A tryptophan on a β-strand stood out among the aliphatic and acidic side chains of the site studied here, on the bacterial ribosomal silencing factor RsfS. The binder was an antibody Fv, and residues are numbered sequentially along each chain. All structures and outcomes were predicted computationally, and none was tested by experiment.

Target sequence: MMQAQALLDLVKGTLLDSKGRDVHVLDVQKLTDITDFMVIVSGTSNVHIRSMTEKLVEAMHKQNLRPMGVEGTDPGDWVLIDCGDVVVHLMRPQTRDFYSLEKLWYSGKASDVLNV

Starting design: VH: QVQLVQSGAEVKKPGASVKVSCKASGYLFNYYPISWVRQAPGQGIEWMGWINPLIGDTNYAQKVQGRVTMTTDRSTSTAYMDLRSLRSDDTAVYYCARDNPSFLGNGLSLSAMSVWGQGTTVTVSS VL: DVVMTQSPLSLPVTLGQPASISCRSSQSLVYSEGNNLLNWFQQRPGQSPRRLIYKASNRDSGVPDRFSGSGSGTDFTLKISRVEAEDVGFYYCMQYLQLPYTFGGGTKVEIK

Backbone model:
């Protein structure tokens, strides 16, 4: 089993290589025992979000890993990928801004914002 | 296939409690809040509350605050709504419904209540 | 609580003719630029509600294109361009800008 930090690094690297925008990482270990990290990334279109999703699944397969689930590919403006210790949210910028997810998680006392 | 399957009909006396189950399948249960609503005979729809399985947070409508407890069992992908101190005006069909993913307990969602259970009839009579 | 008012309460229509249902909220449902947090639901006789429209104007997957939602702020409309027999039932609007979620009183659509 890959360690949570190594999985996080794989996810971040793949999203950056796929031209994901504004990658933010939230440490949610104090809020839930379901996962360790949530990664939020913006895509420029539904097609871009689907492409990043496919590339992340492919990168995991190369490490003999499989996501536990992928949700939201139709219509594709918000996709959730459960990678186990890391959960990825791929969102259109307007959807992401609407929820203000990073700010709400910050007030929950668990976050790690990475400059990517 | 996304499905929510609820427990069967219940007949209760005033003062009793009822616990309705809502078993989810076909999606990642832990990441989607569940709302509970009810519809009295010949009446409109009333929201009772919701629960976020991810963080265990709940939010209850004021009318039922203090009488309702919403829980989940993540191992069976099942949500529960327990309503206590039943009265005759609690007679209704109770529904569970799935929201879009939410990280927080504030209930804010772009597309609330996307998939509904089949309903559970609860009759409270003396 | 946000009060949702629907009209008409009963809407008899002729098959193949248009139908229009109004929903008014006691306060604006605009959250941010162009996002109105209002859903429309259909409840056929003996069935659970089914979501038709989210964010005032977005049809759910599998909903026929004869259904359309419009409006902003406090005034919203659900239109059925050509009513079919299967469209009989109750229609409800719901706001989800703030908790508690609140529903309109419903509109019964029936064939005359």
């Amino acid at each position: 089993m890959m360690q949570a930090q190594a999985l996080l690094d794989l996810v971040k690297g793949t999203l950056l290589d796929s031209k994901g925008r504004d990658v933010h990482v939230l440490d949610v270990q104090k809020l839930t025992d379901i996962t360790d990290f949530m990664v939020i990334v913006s895509g420029t279109s539904n097609v871009h979000i689907r492409s990043m999703t496919e590339k992340l699944v492919e990168a995991m397969h190369k490490q003999n890993l499989r996501p536990m689930g992928v949700e939201g590919t139709d219509p594709g403006d918000w996709v959730l990928i459960d990678c186990g210790d890391v959960v990825v949210h791929l969102m259109r910028p307007q959807t992401r801004d609407f929820y203000s997810l990073e700010k709400l998680w910050y007030s929950g006392k668990a976050s790690d914002v990475l400059n990517v | 296939q996304v499905q929510l399957v609820q427990s069967g009909a219940e007949v209760k006396k005033p003062g009793a409690s009822v616990k309705v189950s809502c078993k989810a399948s076909g999606y990642l249960f832990n990441y989607y809040p569940i709302s509970w609503v009810r519809q009295a005979p010949g009446q409109g729809i009333e929201w009772m509350g919701w629960i976020n399985p991810l963080i265990g947070d709940t939010n209850y409508a004021q009318k039922v605050q203090g009488r309702v407890t919403m829980t989940t069992d993540r191992s069976t992908s099942t949500a529960y709504m327990d309503l206590r101190s039943l009265r005759s005006d609690d007679t209704a069909v109770y529904y569970c419904a799935r929201d879009n993913p939410s990280f927080l307990g504030n209930g804010l969602s772009l597309s609330a209540m996307s998939v509904w259970g089949q309903g559970t009839t609860v009759t409270v009579s003396s | 609580d946000v009060v949702m008012t629907q009209s008409p309460l009963s809407l008899p229509v002729t098959l193949g003719q248009p139908a229009s249902i109004s929903c008014r909220s006691s306060q604006s449902l605009v959250y941010s630029e162009g996002n109105n947090l209002l859903n429309w639901f259909q409840q056929r006789p003996g069935q659970s509600p089914r979501r038709l429209i989210y964010k005032a104007s977005n049809r759910d997957s599998g909903v026929p294109d004869r259904f359309s939602g419009s409006g902003s702020g406090t005034d919203f409309t659900l239109k059925i361009s050509r009513v079919e027999a299967e469209d009989v039932g109750f229609y409800y609007c719901m706001q989800y800008l703030q908790l508690p979620y609140t529903f309109g009183g419903g509109t019964k659509v029936e064939i005359k």

## Variant 1: positions 53 and 103

Heavy-chain Pro53Val+Phe103Leu scored above the starting design. In CDR-H3, Phe103 had rested against the target's Met38, His89 and Leu101, and leucine kept these partners while adding Ile40. Position 53, in CDR-H2, only grazed target Ile34 with either side chain, and heavy-chain Leu108 lost target Phe98. A branched aliphatic group may have fitted the largely hydrophobic strands better than a flat ring, although neither substitution was tested alone. Both were carried forward.

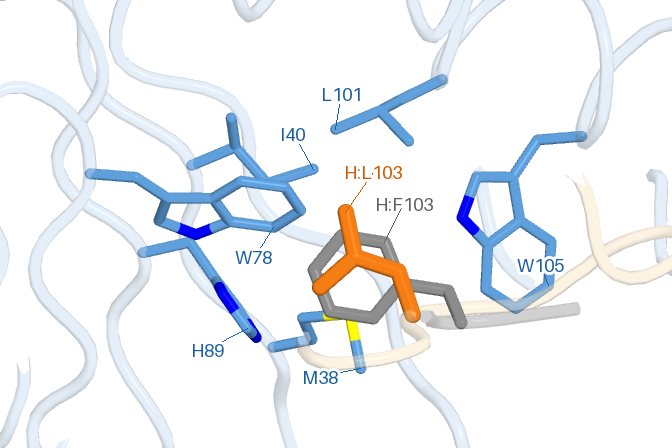
Heavy-chain Phe103Leu beside target Met38, Ile40, His89 and Leu101, with the old side chain in gray, the new one in orange and target residues in blue. The close-ups each come from a single predicted structure, whose polar contacts are dashed; the description keeps to bonds found in a majority of the models.

## Variant 2: position 110

Heavy-chain Leu110Tyr, in CDR-H3, was predicted to boost binding further. Leucine had touched the target's Thr95, Phe98 and Tyr99. Tyrosine exchanged Tyr99 for Trp78 and hydrogen-bonded to Thr95, suggesting that a ring with a polar tip suited this aromatic patch. Heavy-chain Tyr32, Leu104 and Leu108 picked up target Leu80, Tyr106 and Phe98, respectively, while light-chain Leu37 lost Phe98. This became the best design so far.

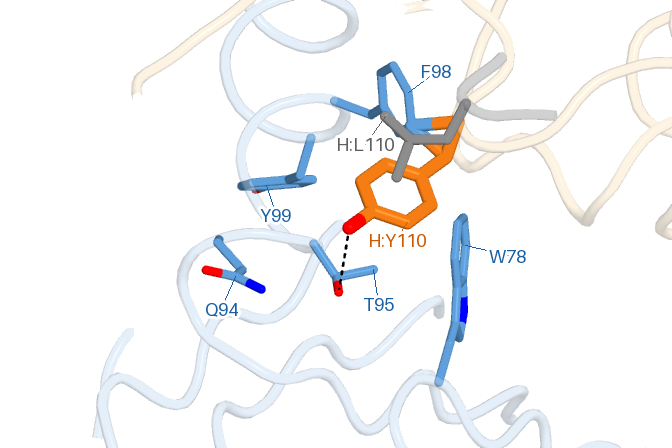
Heavy-chain Leu110Tyr with target Trp78, Thr95, Phe98 and Tyr99.

## Variant 3: positions 54 and 103

Heavy-chain Leu54Phe+Leu103Met scored about level with the best design so far. In CDR-H2, Phe54 preserved the backbone hydrogen bond to target Thr32 and extended its packing from Thr32 and Ile34 to Thr35 and Met38. Leu103 had by now lain against the target's Met38, Ile40, Trp78, His89, Met91 and Tyr99, but methionine retained only Met38, and the pose shifted. Gains and losses may have cancelled, and neither substitution was kept.

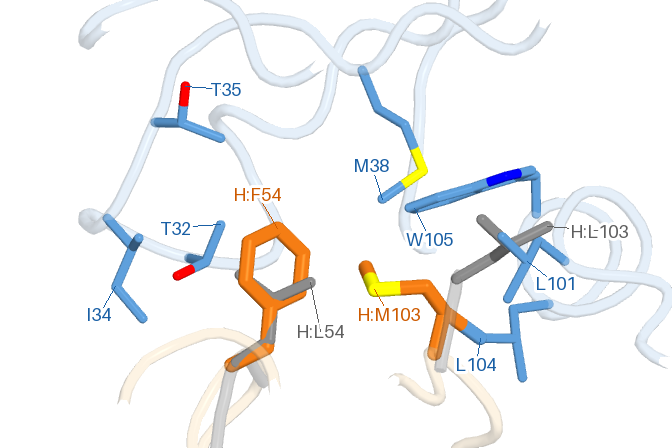
Heavy-chain Leu54Phe+Leu103Met with target Thr32, Ile34, Thr35 and Met38.

## Variant 4: positions 31 and 105

Heavy-chain Tyr31Arg+Gly105Leu scored far below the best design so far. Tyr31 of CDR-H1 had covered the target's Ile34, Leu80, Asp82 and Val87, whereas Gly105 of CDR-H3 had just brushed target Tyr106. The variant could not be placed reliably. Arginine may have been ill suited to a mostly nonpolar patch despite the nearby aspartate, or replacing glycine may have strained the loop.

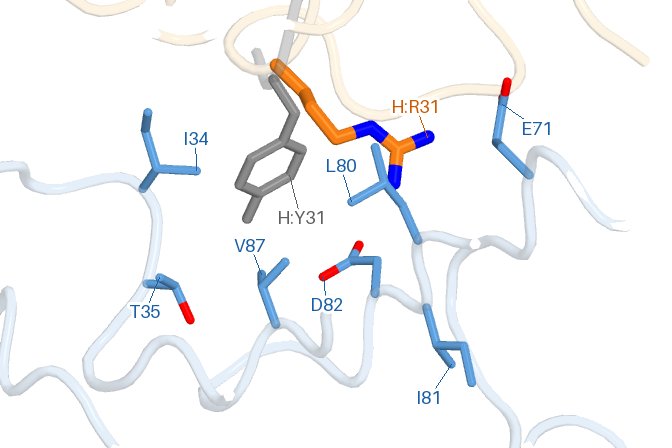
Heavy-chain Tyr31Arg with target Ile34, Leu80, Asp82 and Val87.

## Variant 5: positions 30 and 110

Predicted affinity was much lower with heavy-chain Asn30Met+Tyr110Val. The antibody adopted a different pose, with position 30 of CDR-H1 moving from target Ile34 to Leu80 and Val87. Val110 made no lasting contact where tyrosine had engaged the target's Trp78, Thr95 and Phe98. Valine was plausibly too short, though Met30 may also have contributed.

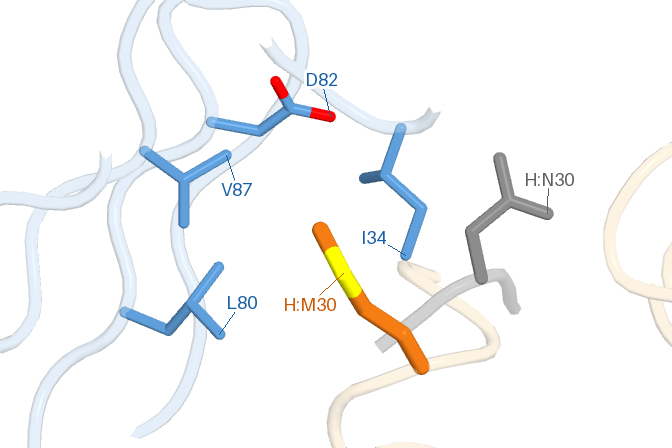
Heavy-chain Asn30Met with target Ile34, Leu80 and Val87.

## Variant 6: position 53

The predicted effect of heavy-chain Val53Trp was strongly negative. Valine had made only glancing contact with target Ile34, and the tryptophan variant had no dependable pose, so contacts did not explain the loss. Since proline and valine were both accommodated, the bulky indole may have distorted CDR-H2 itself.

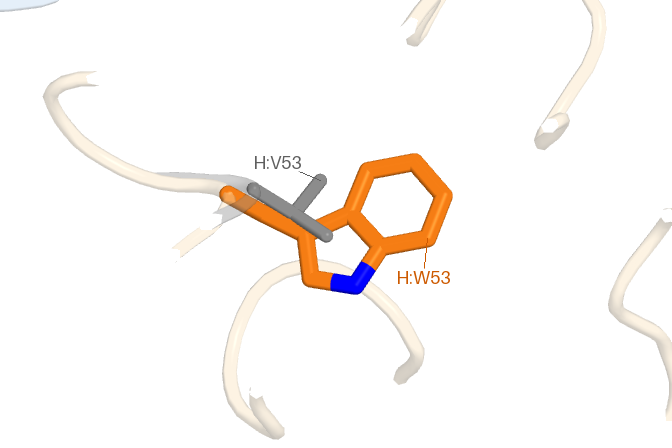
Heavy-chain Val53Trp, with no target residue near enough to be drawn.

## Variant 7: positions 31 and 108

Heavy-chain Tyr31Phe+Leu108Val underperformed by a wide margin in silico. Phe31 kept the target partners of tyrosine, but the shorter Val108 in CDR-H3 left target Phe98 and merely skimmed Asp77. The pose shifted, and heavy-chain Ser102 lost its hydrogen bond to target Glu102. The contacts pointed toward position 108, without excluding a role for the missing tyrosine hydroxyl.

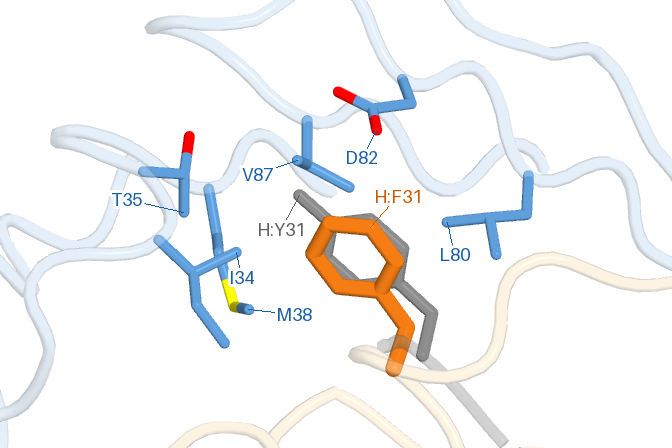
Heavy-chain Tyr31Phe with target Ile34, Leu80, Asp82 and Val87.

## Variant 8: position 32

Heavy-chain Tyr32Asp, in CDR-H1, was predicted to diminish binding sharply. Tyrosine had hydrogen-bonded to target Glu71 and packed against both it and Leu80. Aspartate instead put a negative charge beside that glutamate, probably adding repulsion to the loss of the ring. In the shifted pose, heavy-chain Arg98 formed a salt bridge with Glu71, but heavy-chain Leu104 and Leu108 lost target Tyr106 and Phe98.

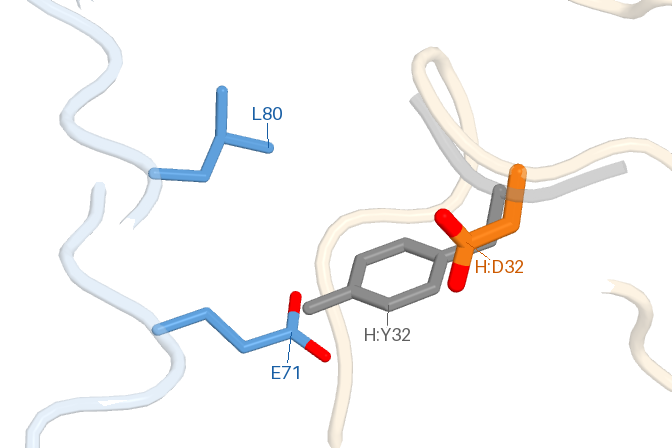
Heavy-chain Tyr32Asp with target Glu71 and Leu80.

## Variant 9: positions 31 and 54

Heavy-chain Tyr31Arg+Leu54Met scored well below the best design so far. The original side chains had both met target Ile34, with Leu54 also resting on Thr32, and no credible pose emerged without them. The resemblance to variant 4 cast suspicion on the shared arginine, although it was never isolated.

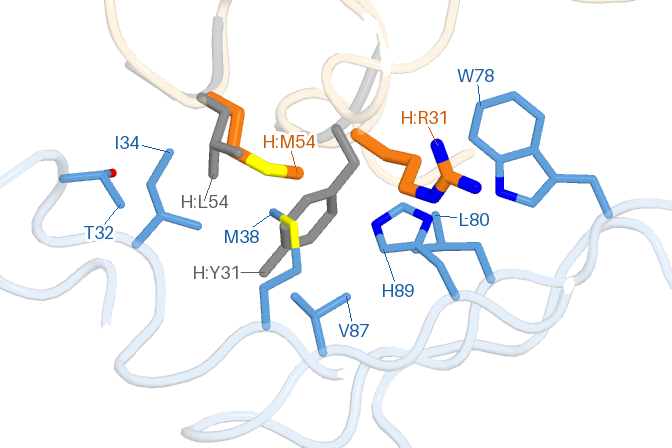
Heavy-chain Tyr31Arg+Leu54Met laid onto the earlier design's pose, with target Thr32, Ile34, Leu80 and Val87.

## Variant 10: positions 101 and 108

For heavy-chain Pro101Val+Leu108Lys, predicted affinity was far lower. These CDR-H3 residues had leaned on target Trp78 and Phe98, respectively, and the variant's placement was uncertain. Removing proline may have loosened the loop, while lysine brought a charge to a position that had served nonpolar packing.

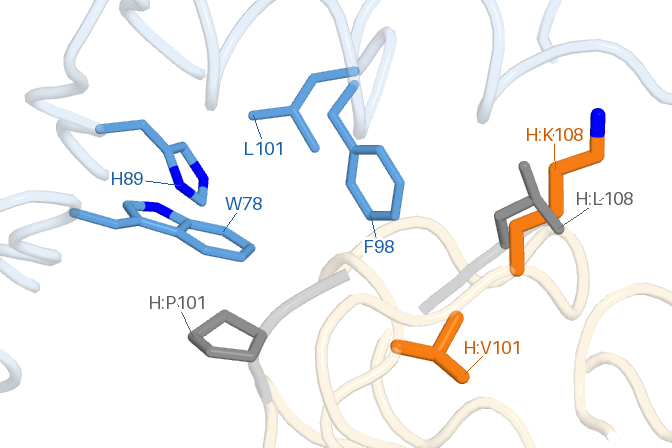
Heavy-chain Pro101Val+Leu108Lys with target Trp78 and Phe98.

## Variant 11: position 102

Heavy-chain Ser102Met, in CDR-H3, underperformed in silico. Serine had hydrogen-bonded to target Glu102, whereas methionine found no stable partner. The pose shifted, separating heavy-chain Leu104 from target Tyr106 and light-chain Tyr31 from target Leu101. The small hydroxyl-bearing side chain probably helped hold the loop against the helix.

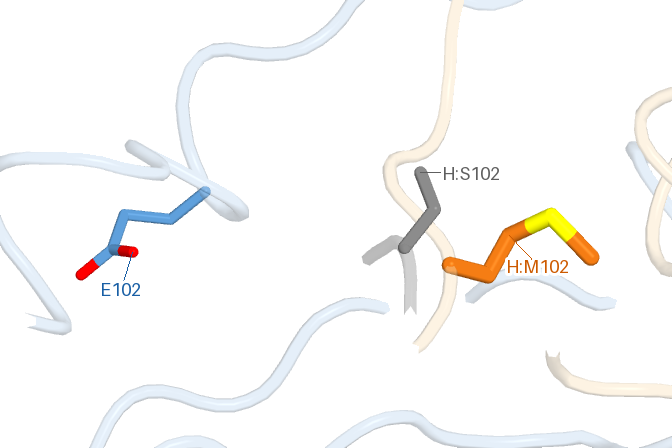
Heavy-chain Ser102Met with target Glu102.

## Variant 12: positions 31 and 109

The predicted effect of heavy-chain Tyr31His+Ser109Asn was negative. His31 gained a hydrogen bond to target Asp82 but lost Ile34, and heavy-chain Leu28 and Tyr32 both parted from target Leu80. Position 109, in CDR-H3, remained at the fringe of target Phe98. The new bond apparently did not repay the lost packing, though an effect of Asn109 could not be excluded.

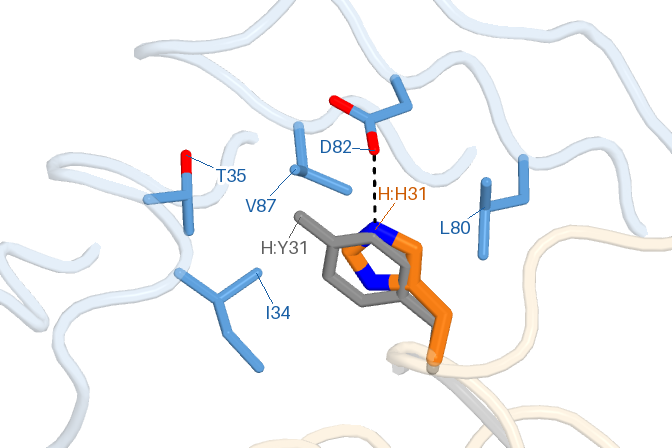
Heavy-chain Tyr31His with target Ile34, Leu80, Asp82 and Val87.

## Variant 13: positions 103 and 104

Heavy-chain Leu103Thr+Leu104Arg was predicted to diminish binding greatly. Leu103 had filled the hydrophobic patch around target Met38 and Ile40, Leu104 had met target Leu26 and Tyr106, and both had backbone hydrogen bonds to target Glu102. The variant yielded no trustworthy pose, perhaps because polar and charged side chains could not replace this nonpolar stretch of CDR-H3.

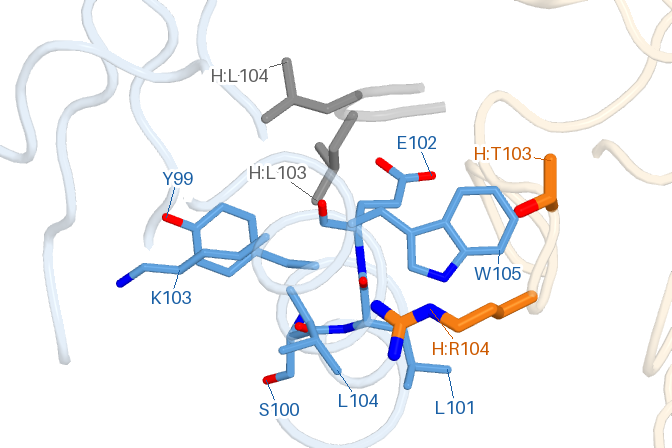
Heavy-chain Leu103Thr+Leu104Arg laid onto the earlier design's pose, with target Tyr99, Leu101, Glu102 and Trp105.

## Variant 14: position 27

Heavy-chain Tyr27Met, in CDR-H1, scored below the best design so far. Both side chains scarcely reached target Glu71, and heavy-chain Asn100 gained contact with target Trp78. The contacts therefore left the decline unexplained, although tyrosine may have supported the shape of its own loop.

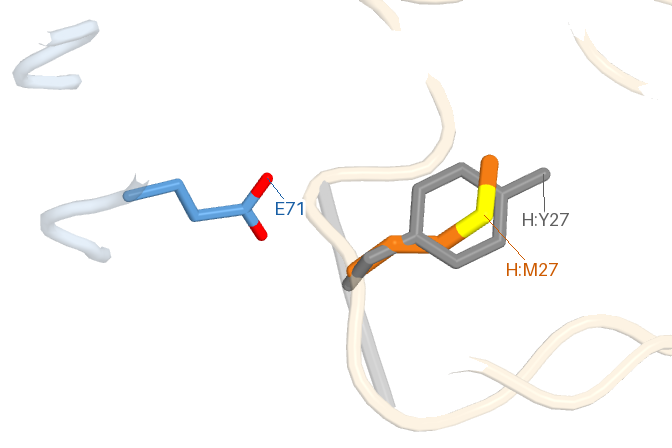
Heavy-chain Tyr27Met with target Glu71.

## The resulting design

The best design overall was variant 2, carrying heavy-chain Pro53Val+Phe103Leu+Leu110Tyr. It scored far above the starting design, and its interface was predicted with moderate confidence.

Final design: VH: QVQLVQSGAEVKKPGASVKVSCKASGYLFNYYPISWVRQAPGQGIEWMGWINVLIGDTNYAQKVQGRVTMTTDRSTSTAYMDLRSLRSDDTAVYYCARDNPSLLGNGLSYSAMSVWGQGTTVTVSS VL: DVVMTQSPLSLPVTLGQPASISCRSSQSLVYSEGNNLLNWFQQRPGQSPRRLIYKASNRDSGVPDRFSGSGSGTDFTLKISRVEAEDVGFYYCMQYLQLPYTFGGGTKVEIK

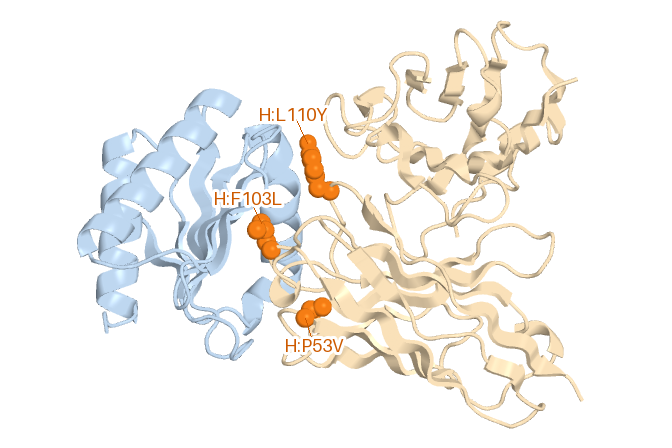
The whole final complex, with the target in pale blue, the binder in pale orange and side chains differing from the start as orange spheres.

The predictions favored a hydrophobic CDR-H3, with heavy-chain Leu103 against target Met38 and Ile40, Leu104 against target Leu26 and Tyr106, and Leu108 against target Phe98. Methionine at 103 was tolerated alongside heavy-chain Phe54. The clearest single gain came from heavy-chain Tyr110, whose ring and hydroxyl suited target Trp78, Phe98 and Thr95. In CDR-H1, the predictions favored tyrosine at 31 over the target's Ile34, Leu80 and Val87, and at 32 beside target Glu71. Target Glu102 was better served by a small hydrogen-bond donor at heavy-chain 102. Heavy-chain Leu54 and Arg74 held the target loop from Thr32 to Ile34, and light-chain Tyr31 met target Asp97, Phe98 and Leu101.

The predictions argued against an acid at heavy-chain 32, a bulky ring at 53, and methionine at 27 or 102. Less certainly, because these came only in paired substitutions, they disfavored positive charges at heavy-chain 31, 104 and 108, and shorter side chains at 103, 108 and 110.